# Tuning a minibinder against a CheW-like domain

The target was a CheW-like domain-containing protein from Bacteria division WOR-3.

Target sequence: MTYFLKFTIGKIKFATSIEEIKEITRPKEILQAKDLPPNFAGFFELRGEKIVLFDLPSFLGINSDESFEVIVSEIQKRPIGFKVNKVLGIVACSEIFPLPEIVRAKGYLKGIIKQNNELLQVISLSKLISGSRLNSLKKFINQS

Starting binder: MDILERFNEALQSIIEYMEEFVERNGRKLTEEEYEELKARFADGEFKELLEFLLRIMYEEFVED

Predicted starting complex, target first:
Amino acid sequence: MTYFLKFTIGKIKFATSIEEIKEITRPKEILQAKDLPPNFAGFFELRGEKIVLFDLPSFLGINSDESFEVIVSEIQKRPIGFKVNKVLGIVACSEIFPLPEIVRAKGYLKGIIKQNNELLQVISLSKLISGSRLNSLKKFINQS
Amino acid sequence: MDILERFNEALQSIIEYMEEFVERNGRKLTEEEYEELKARFADGEFKELLEFLLRIMYEEFVED
């Protein structure tokens, strides 16, 4: 039995392993930053710590005008915030059904889970952040 | 049929169509052909998820 955080981006339901989640927050403001890598939309502060924000809807090509929440994940000992639309809660599932290899080659799409007569797309947050993206963030973090 | 089996059949049908198209015609789909495929296959109970996955596969099957 594995636990997942269920959330939405637009009209699509996603799930990610709770092991990837440090916490969920609603920042009061997003501060602009110069020279962030593609798909990073700024940063916010959480308990005095500066956290960069990854624009997950933009990266996935899903258009949404809804309010958002942020999933904070620790990636290589650094907190990174992932913008989503709405967090819906924790679900338990024992099976992840594989997607065809052409989709799985993206690395971050891990399969489908069935929950209460709906399908959730399993996504790995850590697989979204490459080593080159992390290196680009060192410049931003070192300037703070 | 179970919802997952229905989803899997719909997704596989779309992928097989695109694979057969490329093999038969020796080229990828045009943007117009891709939009027509989306309209044909993503009109049912899995519309948003299928459209998302089609978008993920876009560069594999669509010219531009």

All structures and binding effects described here were predicted by computation, not measured in a laboratory.

## F7→Y and I15→Q

The predicted verdict on F7→Y with I15→Q was an equivalent binder, so the starting design remained the current lead. In the binder's first helix, Y7 rested against target I112 and L119 as phenylalanine had, and Q15 still met target P100. Both sites apparently tolerated some polarity.

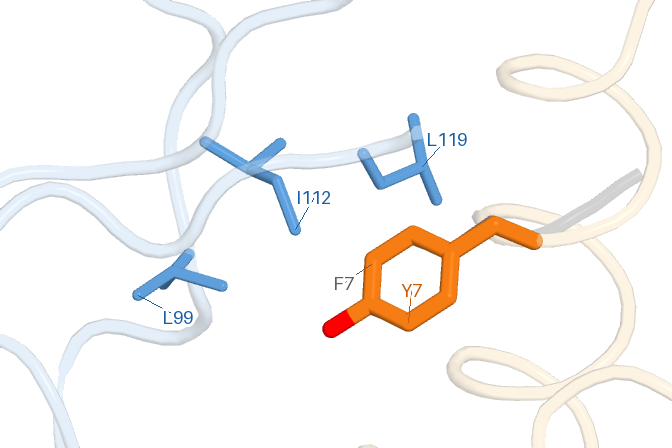
F7→Y near target L99, I112 and L119, with the old side chain gray, the new one orange and target residues blue. The close-ups each come from a single predicted structure, whose polar contacts are dashed; the text goes by what most predictions agree on, which may be fewer bonds.

## F7→A and M57→W

Predicted affinity after F7→A and M57→W turned out far lower, with no reliable bound structure. Alanine removed the ring that had covered target I112 and L119, while tryptophan added bulk in the binder's third helix, where M57 had met target I102 and V103. Either could have been responsible.

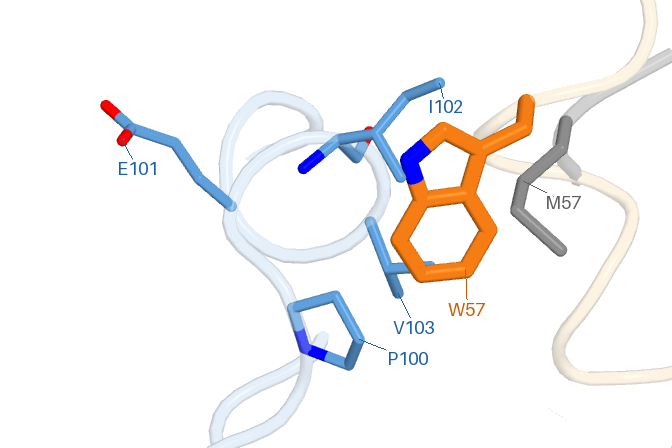
M57→W overlaid on the earlier pose, near target I102 and V103.

## F46→W and R55→W

Introducing F46→W and R55→W sharply lowered predicted affinity, and the binder could not be placed with confidence. Its loop residue F46 had only grazed target L119, and third-helix R55 had brushed target L60 and G61. Such light contacts did not explain the loss.

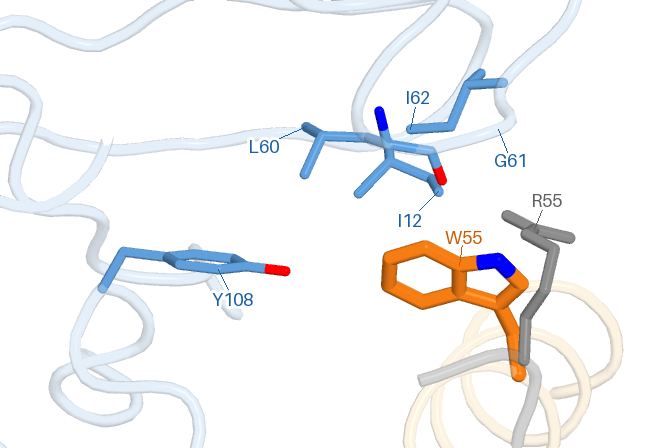
R55→W overlaid on the earlier pose, near target L60, G61 and I62.

## L49→V and L53→W

The computed binding call for L49→V with L53→W was essentially no change. In the third helix, the shorter V49 let go of target L119. Meanwhile, W53 turned faint contacts into packing against target L99, V103 and L109 and a hydrogen bond to Q121. The two effects may have cancelled.

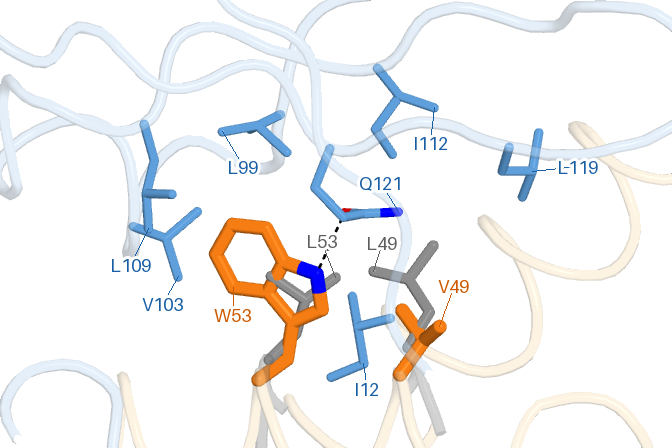
L49→V and L53→W among target L99, V103, L109, L119 and Q121.

## L4→G and F7→M

Against the current lead, L4→G with F7→M likely lost on predicted binding. M7 still reached target I112 and L119, but G4 gave up leucine's packing against target F97 and L119. Glycine lacks a side chain and tends to loosen helices, though losing the binder's aromatic ring may also have mattered.

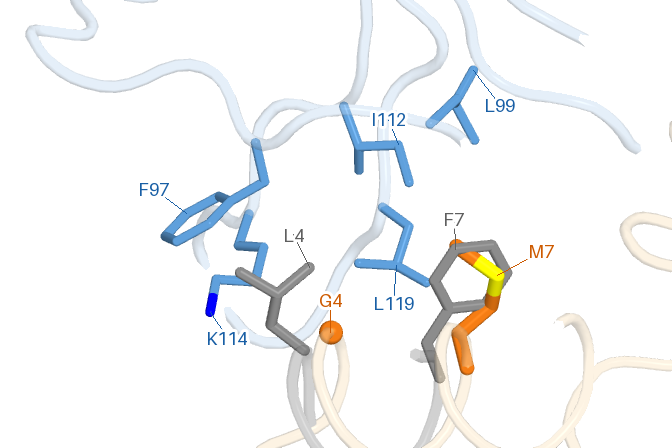
L4→G and F7→M beside target F97, I112 and L119.

## L50→F and R55→E

For L50→F with R55→E, the predicted verdict was a severely impaired binder, with no dependable pose. L50 had made no lasting target contact, so phenylalanine might have disturbed the binder's own fold. R55→E reversed a charge near target L60 and G61. The contacts did not settle the cause.

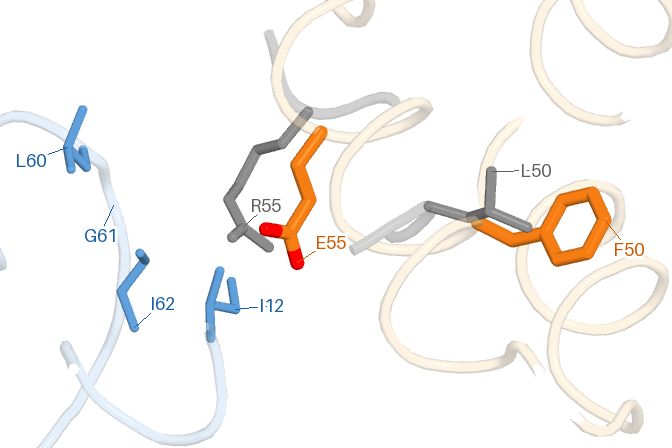
L50→F and R55→E overlaid on the earlier pose, with target L60 and G61.

## E48→L and E60→M

Modelled affinity following E48→L and E60→M came out lower. These third-helix positions still touched target K11 and I102, respectively, but both lost their negative charge. Leucine cannot attract a lysine as glutamate can, which may have contributed.

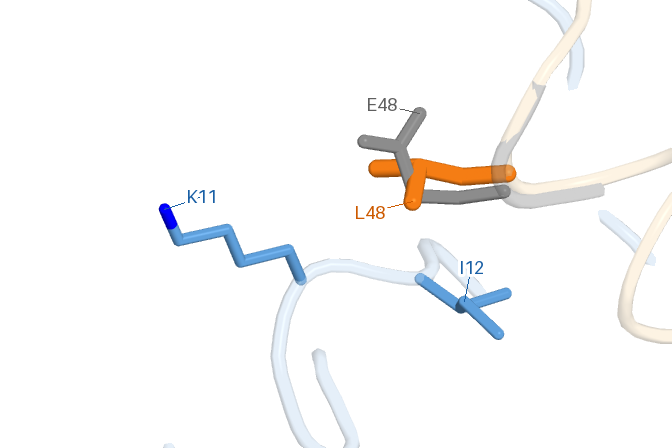
E48→L beside target K11 and I12.

## I3→V and I56→V

Introducing I3→V and I56→V kept predicted affinity about level. Each side chain lost a carbon but held on to its partners: target K114, N117 and L119 for V3, and target K106 and L109 for V56. A smaller branched residue seemed sufficient at both sites.

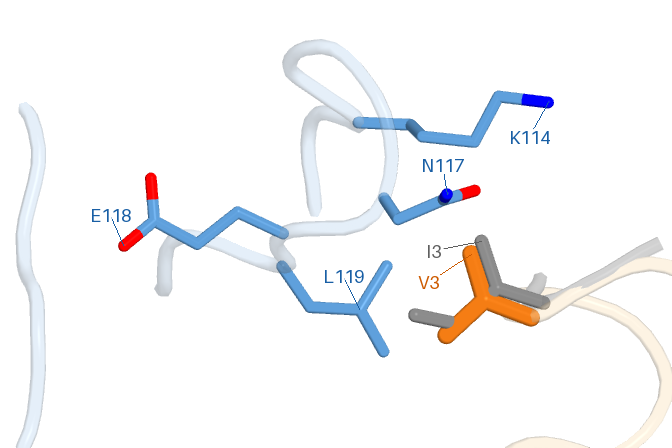
I3→V beside target K114, N117 and L119.

## L49→V and E60→D

The computed call for L49→V with E60→D was a large loss in binding, leaving no trustworthy pose. Both mutations shortened residues that had touched the target, at its L119 and I102 respectively. L49→V had been tolerated earlier, which cast suspicion on aspartate, a poor helix former, although binder W53 might have compensated in that variant.

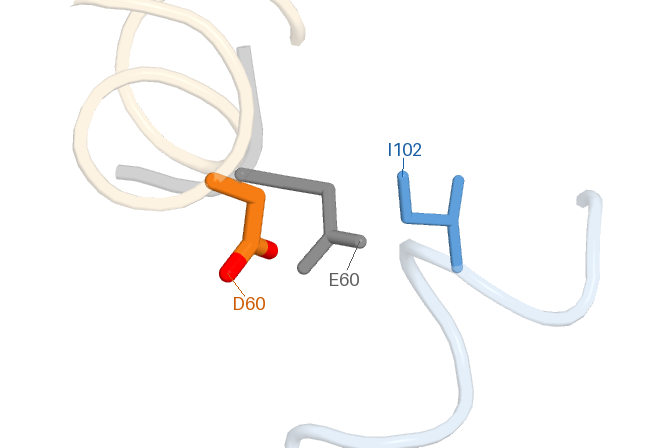
E60→D overlaid on the earlier pose, next to target I102.

## F7→W and F61→M

Against the current lead, F7→W with F61→M likely lost heavily on predicted binding, and no convincing complex emerged. Tryptophan may have been too large for the spot on target I112 and L119, or methionine a poor substitute for the third-helix ring against target I102.

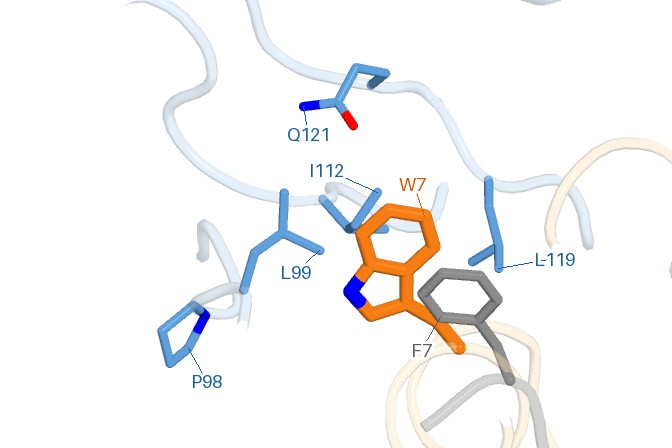
F7→W overlaid on the earlier pose, near target I112 and L119.

## D2→E and F46→W

The modelled verdict on D2→E with F46→W was an impaired binder. Near the binder's N-terminus, E2 lost the salt bridge that aspartate had made with target K114. The larger W46 still only skimmed target L119, so its bulk added no evident packing.

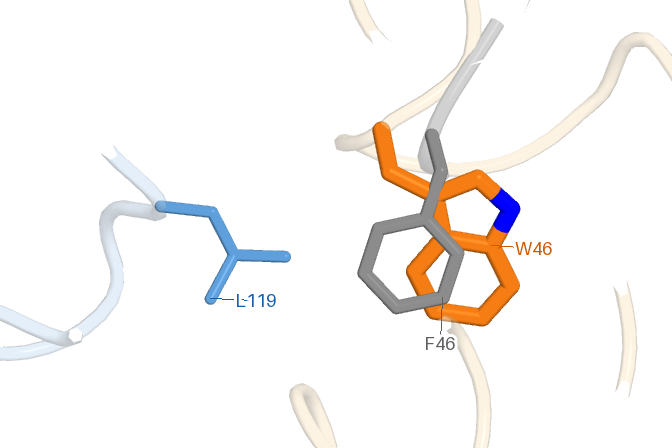
F46→W beside target L119.

## D2→E and I15→K

Predicted affinity after D2→E and I15→K turned out roughly unchanged. Binder K15 stayed against target P100, presumably through the hydrocarbon part of its side chain. This time E2 preserved the salt bridge to target K114, so the longer acid did not necessarily break it.

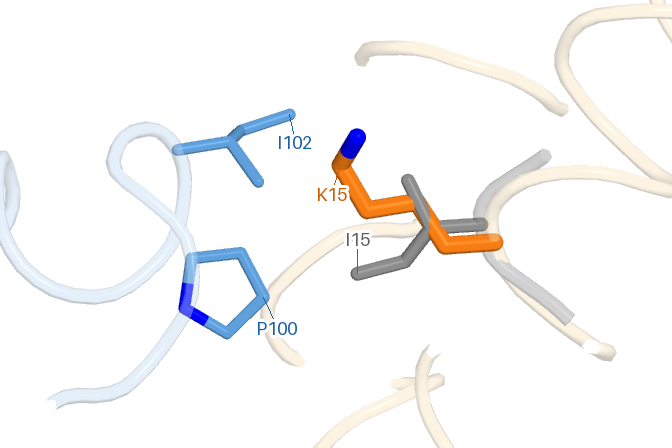
I15→K near target P100 and I102.

## F46→W and I56→M

Introducing F46→W and I56→M lowered expected affinity. M56 kept target L109 but lost K106, and neighboring binder M57 lost target V103. Unbranched methionine may have fitted less well than isoleucine or valine. However, W46, again scarcely touching target L119, had also featured in earlier losses.

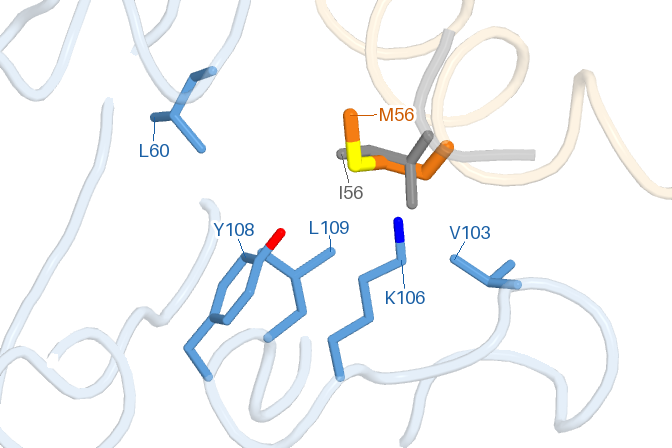
I56→M among target V103, K106 and L109.

## N8→L and Q12→K

The predicted binding call for N8→L with Q12→K was a gain, and this variant became the current lead. In the first helix, N8 had lacked a steady partner, whereas L8 lightly touched target P98 and L99. Binder K12 dropped glutamine's faint contact with target P100, and binder R55 settled against target G61. Leucine plausibly suited the nonpolar surface, but these small shifts did not fully explain the gain.

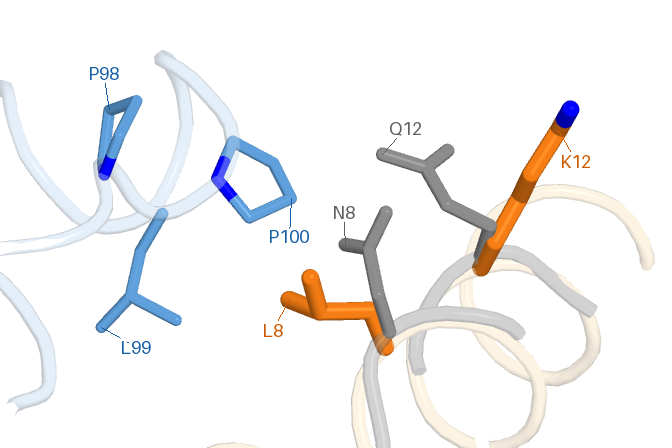
N8→L and Q12→K near target P98, L99 and P100.

## I15→W and R55→L

Against the new lead, I15→W with R55→L likely tied on predicted binding and was not kept. W15 lay against target P100 and L55 against target G61, like the residues they replaced. Extra packing elsewhere in the third helix brought no clear benefit.

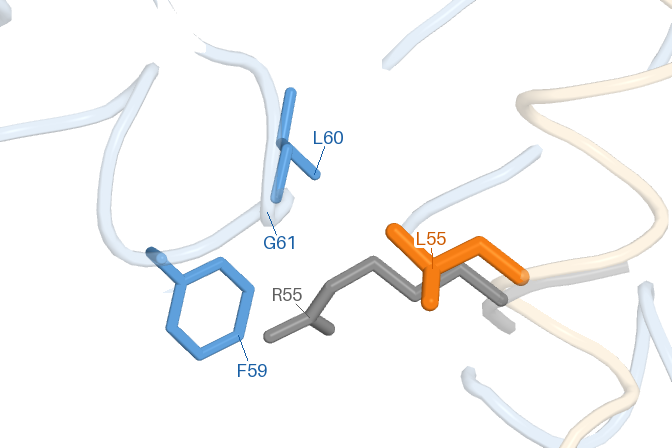
R55→L beside target F59, L60 and G61.

## L4→H and L53→Y

The predicted verdict on L4→H with L53→Y was an improved binder, and both mutations joined L8 and K12 in the current lead. Where leucine had barely reached, Y53 pressed against target L99, V103 and Q121 and hydrogen-bonded to Q121. Tyrosine's ring and hydroxyl seemed well matched to this mixed surface.

H4 retained target F97 but released I112 and L119. Elsewhere, binder L8 gained target I112, binder I15 reached target I102, and binder E48 formed a salt bridge with target K11. Neither mutation was tested alone, so the credit belonged to the pair.

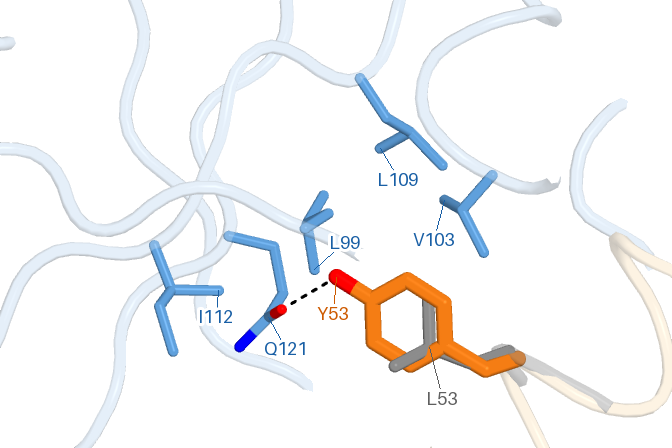
L53→Y among target L99, V103 and Q121.

## F52→L and R55→N

Computed affinity following F52→L and R55→N came out about the same, leaving the lead in place. In the third helix, L52 lost target L109 but still covered I12, F14, L60 and I62, apparently enough of that hydrophobic patch. N55 hydrogen-bonded to the target backbone at L60, whereas arginine had used G61.

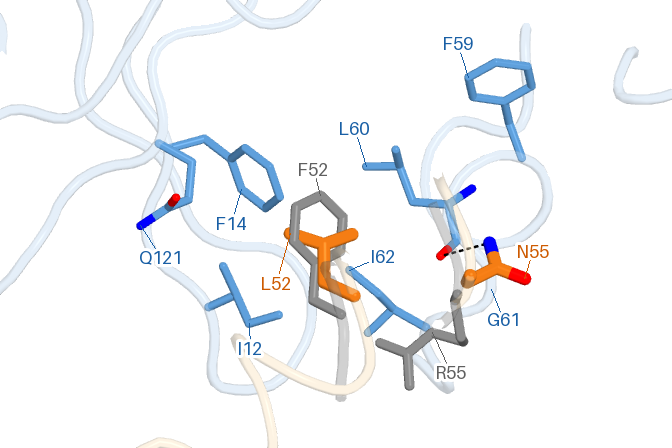
F52→L and R55→N near target I12, F14, L60, G61 and I62.

## R55→M and M57→A

Introducing R55→M and M57→A roughly maintained predicted affinity, and the lead stood. M55 gave up the hydrogen bond to target G61, and A57 no longer reached target I102 or V103. Those contacts appeared dispensable in this background.

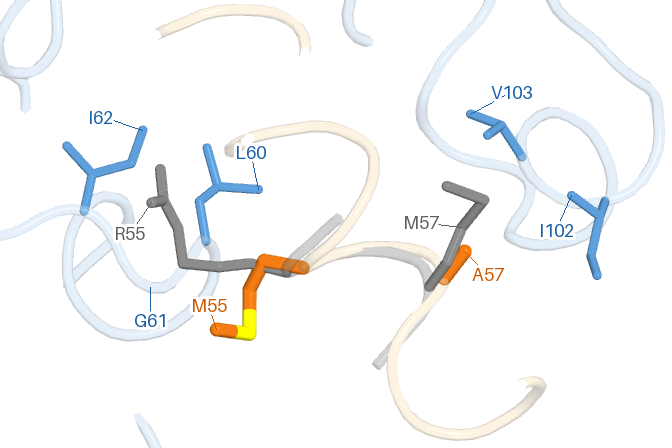
R55→M and M57→A near target L60, G61, I102 and V103.

## D2→E and L11→K

The modelled binding call for D2→E with L11→K was a large loss. E2 kept its salt bridge to target K114, and the new first-helix lysine still touched target P100. However, binder I15, E48 and L49 lost their respective interactions with target I102, K11 (the salt bridge) and L119. Since D2→E had once been tolerated, placing a charge against a nonpolar surface was the likelier cause.

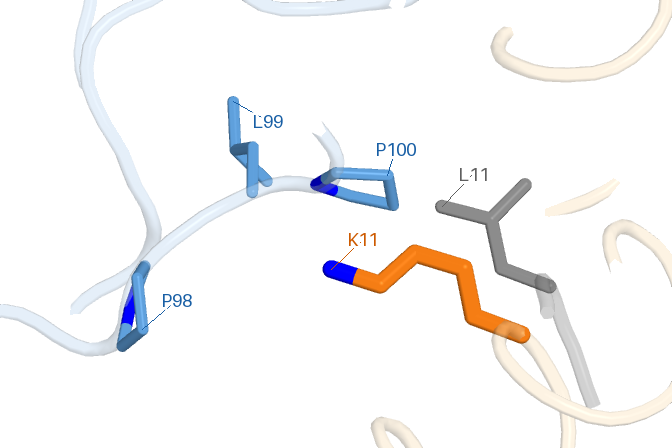
L11→K beside target P98, L99 and P100.

## The final design

The best design carried L4→H, N8→L, Q12→K and L53→Y. It was predicted to bind better than the start, with a confidently modelled interface.

Final binder: MDIHERFLEALKSIIEYMEEFVERNGRKLTEEEYEELKARFADGEFKELLEFYLRIMYEEFVED

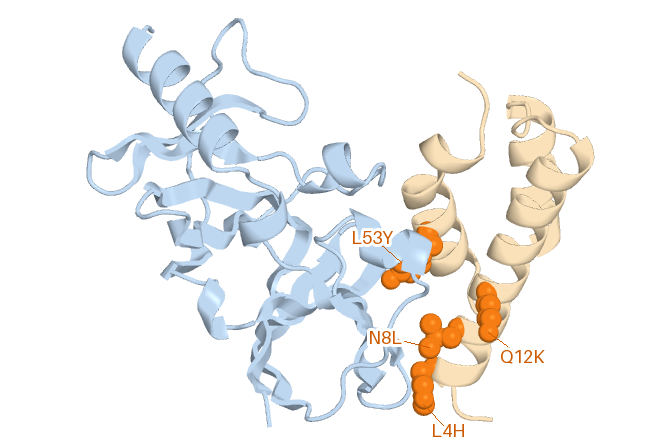
The final complex, with the target pale blue, the binder pale orange and mutated side chains as orange spheres.

## What this target wants from a binder

The predictions favored a largely hydrophobic face across two binder helices. In the first, that meant a branched residue at 3, phenylalanine or tyrosine at 7 against target I112 and L119, and leucines at 8 and 11. In the third, it meant phenylalanine or leucine at 52, tyrosine at 53 to reach target Q121, and isoleucine or valine at 56. Acids at binder positions 2 and 48 complemented target K114 and K11, while binder position 15 accepted varied chemistry.

Because mutations came in pairs, the warnings were tentative. The predictions disfavored binders with glycine at 4, alanine, methionine or tryptophan at 7, lysine at 11, tryptophan at 46, tryptophan or glutamate at 55, or a replacement for E60.